# Redesigning a minibinder for an Imm1 family immunity protein

The target was an Imm1 family immunity protein from Allokutzneria.

Target sequence: MIVVTALMLNKPYFADSLDEAEALIDDVLSGNYWQNMTKLYMADRRAVDGFYPEHQFGLGTDRYGRFAAAHYVTDSGDGMVRQSLNPAPPADAPRIICDAESEIFFPASAVISHAAAKEAAMEYCRTGALPTNLIWQPCYWC

Starting binder: MTKIERKIEKMIEEIRKYMPPEEAEGMIQKLNRILRRYRRARRAGDEERVEKTEEYILKKIKYYKKVVEEAQ

Co-folded model of the target and the binder:
Amino acid sequence: MIVVTALMLNKPYFADSLDEAEALIDDVLSGNYWQNMTKLYMADRRAVDGFYPEHQFGLGTDRYGRFAAAHYVTDSGDGMVRQSLNPAPPADAPRIICDAESEIFFPASAVISHAAAKEAAMEYCRTGALPTNLIWQPCYWC
Amino acid sequence: MTKIERKIEKMIEEIRKYMPPEEAEGMIQKLNRILRRYRRARRAGDEERVEKTEEYILKKIKYYKKVVEEAQ
Repeated sequence: MIVVTALMLNKPYFADSLDEAEALIDDVLSGNYWQNMTKLYMADRRAVDGFYPEHQFGLGTDRYGRFAAAHYVTDSGDGMVRQSLNPAPPADAPRIICDAESEIFFPASAVISHAAAKEAAMEYCRTGALPTNLIWQPCYWC
Repeated sequence: MTKIERKIEKMIEEIRKYMPPEEAEGMIQKLNRILRRYRRARRAGDEERVEKTEEYILKKIKYYKKVVEEAQ
């Protein structure tokens, strides 16, 4: 049983199935929540009252929903924060917000396609683990 | 407890007091996560990461103070 909690502009939304999670992810990728990176938490229960899993997947997009960027962190292992790596980023890569509160943006090298970002987000929703379809680079952002 | 840690705890207290519960949830989660990252960096002796994380914490607190103020 999979439950996904999504913090979309700091408000919690819940998906009790992969189909519901996909709908939330499509809504994010359309650019409706561009003002801050969306945080996803996959677990066996809703993440409420401060009981969040150790892993977190982040999904950012530009305001027009043309591109995306991904973020992954877990408290286990080496504790490294990761962001997507595009070896051939678009020359006109848009600015994608990583953390509005701290004024942090994804580097242009983190900007990936909608399709790649959706595939990664869906894998995270199934596994809670670092998605395998992306190349990853370090991020000093926490 | 460091000055930074006291500032985070105070900010969480203000968020709980003045923000509706559903809006407070996300803010508190973000503050708790960056506090854990700060403490991890300090335990590891990673001075560069500690300094960088302190910078981000202060920016985040400044942002949330404005949000709480506007909610009143």

All structures and binding effects described here were predicted by a model, and none was measured experimentally.

## Helix 2 along the target's Tyr52 and Asp75 loops

Round 1 made the replacements Q29W and R49V in the starting binder, the first template (the best design so far). Their predicted effect was to reduce binding. In helix 2, Trp29 lay against target Tyr52 as glutamine had and also reached Tyr41, but in helix 3, Val49 scarcely reached target Tyr140. Binder Lys30 also lost its bonds to target Asn10 and Glu101. Either replacement could have been responsible.

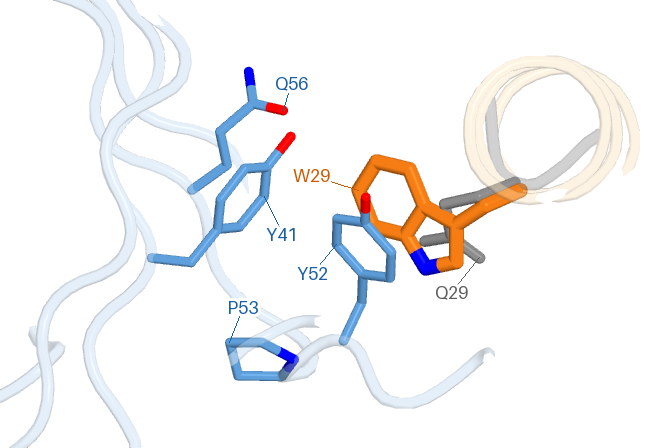
Q29W, with the old side chain in gray, the new one in orange, and target Tyr41, Tyr52, Pro53 and Gln56 in blue. The close-ups each come from a single predicted structure, whose polar contacts are dashed; some don't hold up in repeat predictions, and the text doesn't count them.

In round 2, when R36Q was put into the template, computed affinity fell. Binder Arg36 had formed a salt bridge with target Asp75, which the shorter, neutral glutamine only grazed. Losing that charge pair probably contributed.

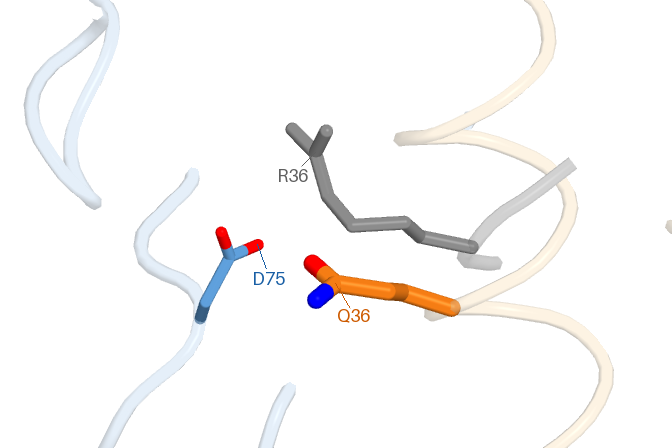
R36Q beside target Asp75.

Round 3 combined E23L and R40Q, and predicted affinity stayed about the same. Leu23 gave up the glutamate's contact with target Lys11, and Gln40 lost the arginine's hydrogen bonds to the target backbone at Asp75, Gly77 and Asp78. The binder shifted, and its Arg37 and Arg49 found new backbone partners, perhaps compensating. The template was kept.

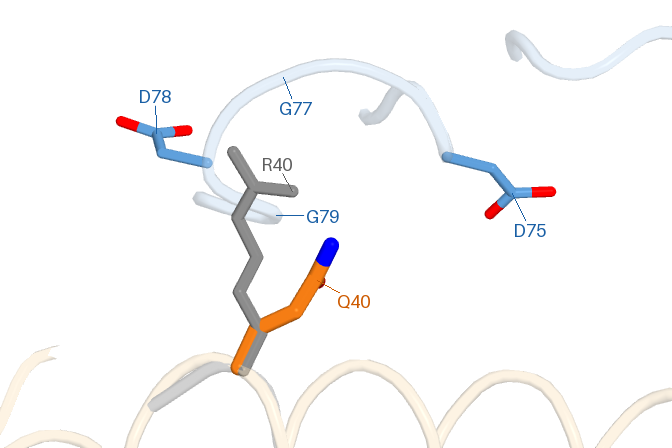
R40Q beside target Asp75, Gly77, Asp78 and Gly79.

Round 4 paired Q29M with K60R, which reduced modelled binding. Arg60 preserved the lysine's salt bridges to target Asp99 and Glu101, while Met29 added contact with target Tyr41. As in round 1, binder Lys30 lost its bonds to target Asn10 and Glu101, suggesting that a hydrophobic residue at 29 might disturb its neighbor.

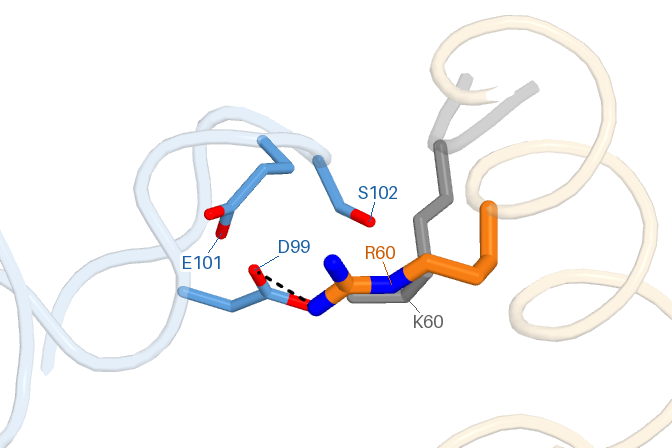
K60R beside target Asp99, Glu101 and Ser102.

With R40Y in round 5, expected affinity fell. Tyr40 lay against target Asp78 and Gly79 and kept hydrogen bonds to the Gly77 and Asp78 backbone, but lost the one to Asp75. Arginine, with several hydrogen-bond donors, may have matched this loop better.

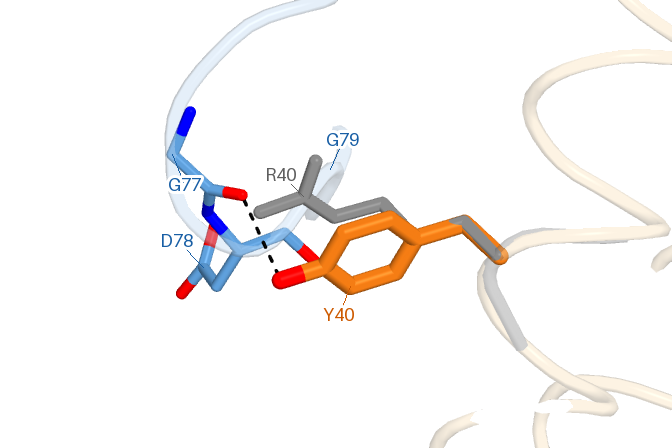
R40Y beside target Gly77, Asp78 and Gly79.

Round 6 introduced E25Q and R33W, and predicted affinity went up. Binder Arg33 had made mainly polar contacts with target Glu54, Gln56 and Asp75. Trp33 kept a hydrogen bond to target Gln56 and spread its ring across Tyr41, Tyr52, His55 and Val73. Gln25 removed a negative charge close to target Asp49. Better burial and reduced repulsion were both plausible causes, and this variant became the template.

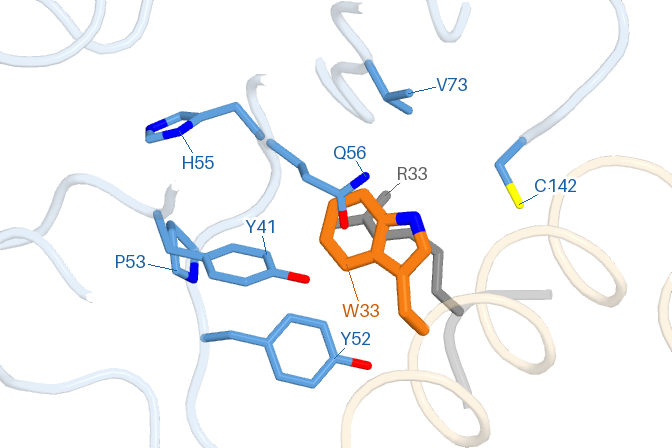
R33W among target Tyr41, Tyr52, His55, Gln56 and Val73.

In round 7, the computed effect of K30T was to weaken binding. Binder Lys30 had hydrogen-bonded to target Asn10 and paired with Glu101, whereas threonine only brushed Leu7 and Asn10. The lysine's bonds were apparently worth its proximity to the target's positive Lys39.

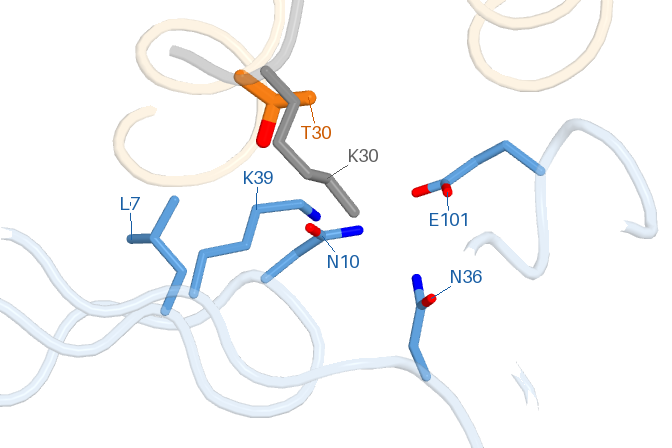
K30T beside target Leu7, Asn10, Lys39 and Glu101.

When round 8 put R36F into the template, modelled affinity fell sharply. Phe36 still rested on target Tyr52 but could not reproduce the arginine's salt bridge to Asp75 or hydrogen bond to the Pro53 backbone. The binder shifted and its Arg40 lost backbone bonds to target Asp75 and Gly77, which may have compounded the cost.

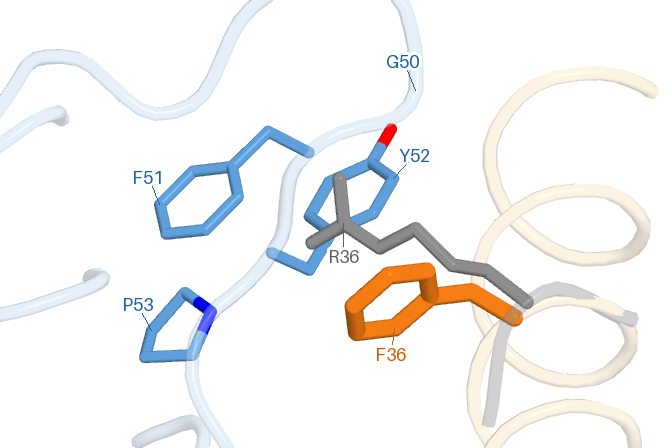
R36F beside target Gly50, Phe51, Tyr52 and Pro53.

## Helix 3 and the target's C-terminus

Predicted affinity for Y56Q, tested in round 9, went up. Like the tyrosine, binder Gln56 contacted target Ile104 and Trp141 and bonded through its backbone to Ser102. It added hydrogen bonds to target Asp99 and the Cys142 backbone, while binder Lys52 and Glu55 settled against target Trp141. A slimmer amide seemed to satisfy polar groups that the ring had left unpaired. Y56Q was carried forward.

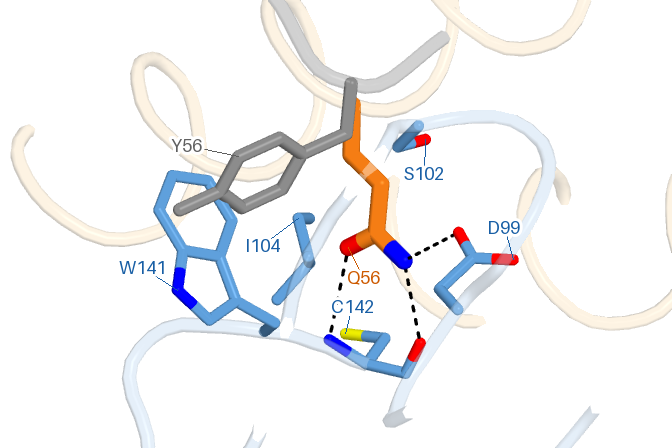
Y56Q among target Asp99, Ser102, Ile104, Trp141 and Cys142.

## The edge near target Asn10 and Lys11

Round 10 combined E22Q and N32G, which improved computed binding. Gln22 gave up the glutamate's salt bridge to target Lys11, and Gly32 lost most of the asparagine's contact with target Tyr52. These losses did not explain the gain, although neighbors may have seated better: binder Glu23 now met target Lys11, and binder Gln25 met target Pro12 and Val48. Both replacements entered the template.

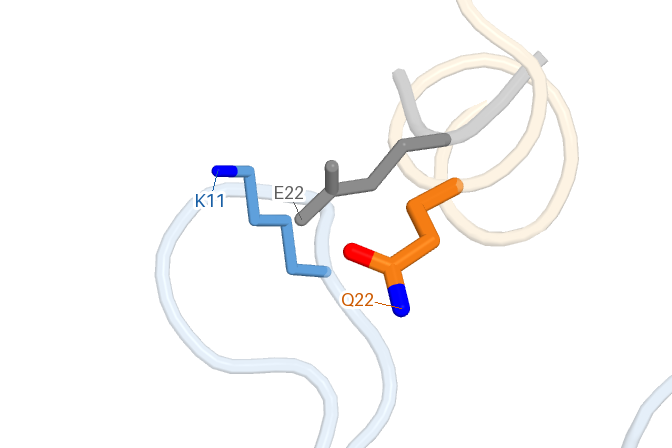
E22Q beside target Lys11.

With G26N and K52Y in round 11, expected affinity roughly held. Asn26 exchanged the glycine's backbone hydrogen bond with target Asn10 for a bond to the Leu9 backbone. In helix 3, Tyr52 touched target Tyr140 as well as Trp141. Contacts lost by binder Glu23 and Gln25 may have offset this addition, and the template was unchanged.

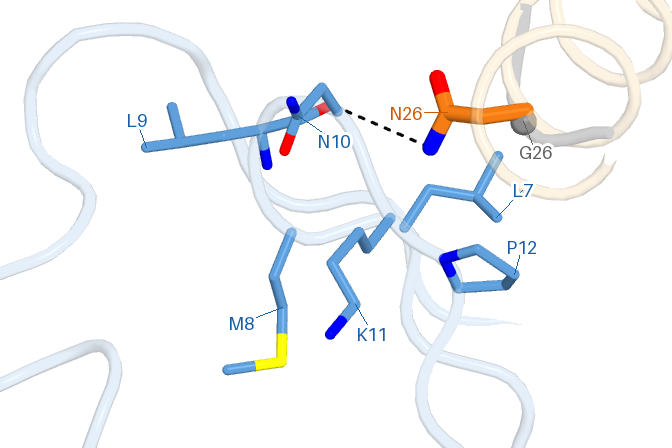
G26N beside target Leu9, Asn10 and Lys11.

Round 12 tested Q22Y and G32L, and predicted affinity went down. Both positions gained contact, Tyr22 with target Lys11 and Leu32 with target Tyr52. However, binder Glu23 left target Lys11, and binder Gln25 lost target Pro12 and Asp49. Round 11 had tolerated those same losses, so the contacts did not fully explain the decline.

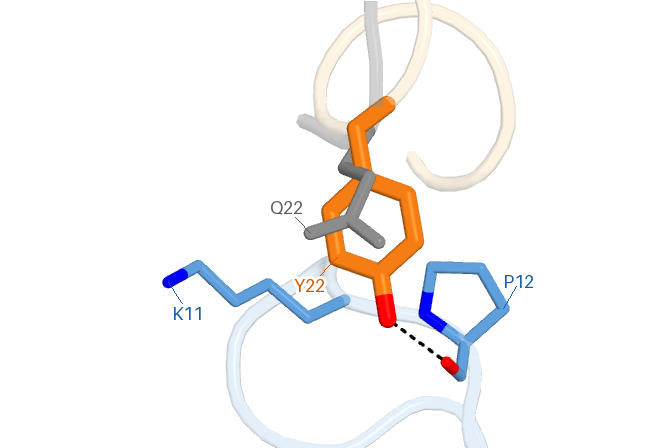
Q22Y beside target Lys11 and Pro12.

## The aromatic patch and its charged rim

Round 13 paired W33V with R37Y, which greatly reduced modelled binding. Val33 retained target Tyr41 and Tyr52 but no longer reached Pro53, His55, Gln56 or Val73. Tyr37 lay against target Val81 and Cys142, without the arginine's salt bridge to Asp75 or bonds to the Thr74 and Gly79 backbone. Packing and polar anchoring were lost together, so their costs could not be separated.

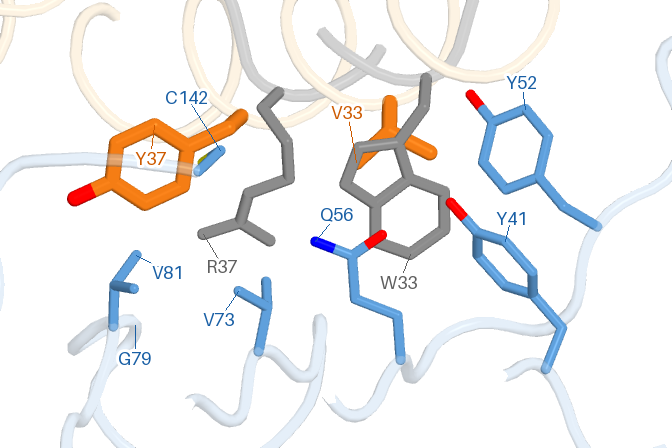
W33V and R37Y among target Tyr41, Tyr52, Gln56, Val73, Val81 and Cys142.

When round 14 introduced K30R and R36K, computed affinity was essentially unchanged. Lys36 kept the salt bridge to target Asp75. Arg30 traded bonds with target Asn10 and Glu101 for bonds to the backbone of Leu7, Leu9 and Met37. Long, positive side chains seemed interchangeable in this pairing, and neither replacement was adopted.

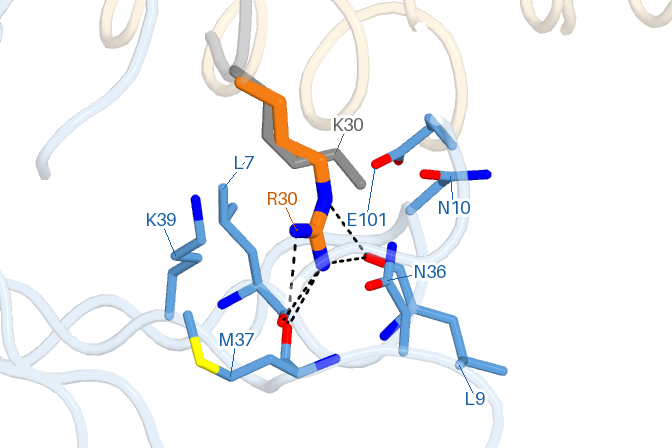
K30R among target Leu7, Leu9, Asn10, Met37 and Glu101.

Round 15 repeated R36Q in the current template, and predicted affinity stayed about the same. Gln36 remained against target Tyr52 and lost the salt bridge to Asp75, but binder Arg40 now formed one. That handover might explain the difference from round 2, although it had not rescued phenylalanine in round 8. The template retained Arg36.

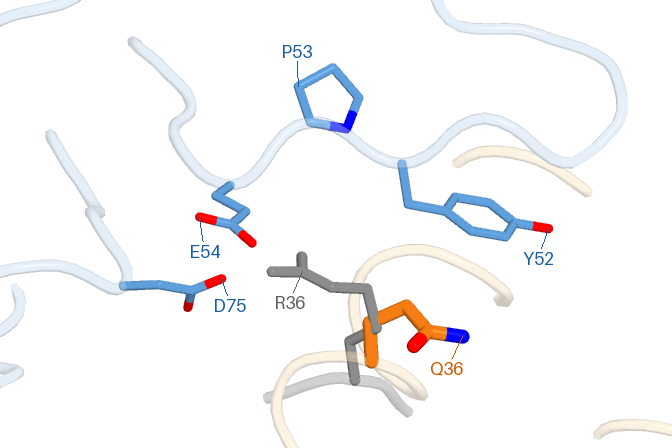
R36Q beside target Tyr52, Pro53, Glu54 and Asp75.

In round 16, the expected effect of R36I and K60Y was weaker binding. Ile36 kept contact with target Tyr52 but lost the salt bridge to Asp75. Tyr60 offered target Asp99 a hydrogen bond in place of the lysine's salt bridges to Asp99 and Glu101. Removing positive charge opposite these acidic sites was a likely cause, and the variant was set aside.

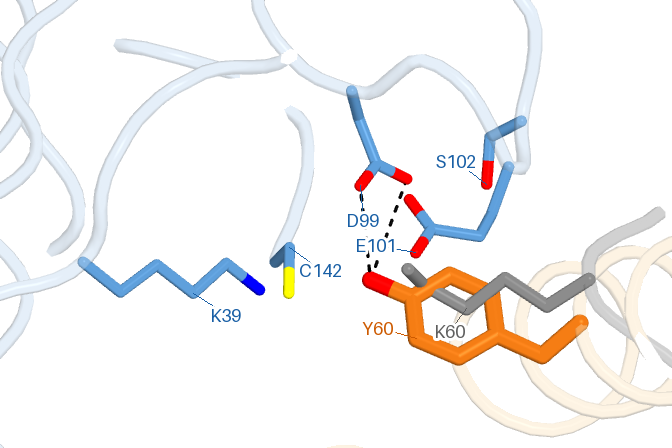
K60Y beside target Lys39, Asp99 and Glu101.

## The whole interface

The best design came from round 10 and carried E22Q, E25Q, N32G, R33W and Y56Q. It was predicted to bind far better than the starting binder, with a confidently modelled interface.

Final binder: MTKIERKIEKMIEEIRKYMPPQEAQGMIQKLGWILRRYRRARRAGDEERVEKTEEQILKKIKYYKKVVEEAQ

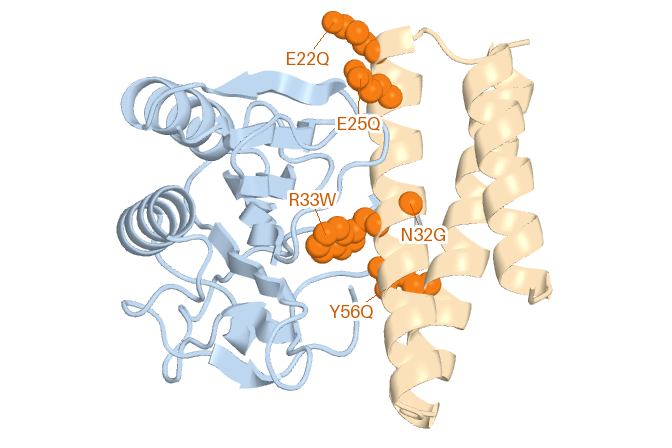
The final complex, with the target in pale blue, the binder in pale orange and side chains that differ from the start as orange spheres.

On binder helix 2, the predictions favored a large aromatic residue, Trp33, against the target surface around Tyr41, Tyr52 and Val73, together with neutral Gln25 beside target Asp49. They also favored binder Gln22 and Gly32, again tested only as a pair. On helix 3, they preferred a hydrogen-bonding glutamine at 56 between target Asp99 and Cys142, the only gain traced to a single replacement.

Around these, the predictions favored long, positive side chains: binder Arg36, Arg37 and Arg40 facing the target's Asp75 loop, and binder Lys30 and Lys60 facing target Glu101. Glutamine was tolerated at binder positions 36 and 40 in some settings. The predictions argued against a hydrophobic residue at 36, threonine at 30 and tyrosine at 40. On the less certain evidence of paired replacements, they also argued against hydrophobic residues at 29, added bulk at 22 and 32, and especially shrinking Trp33 while removing Arg37.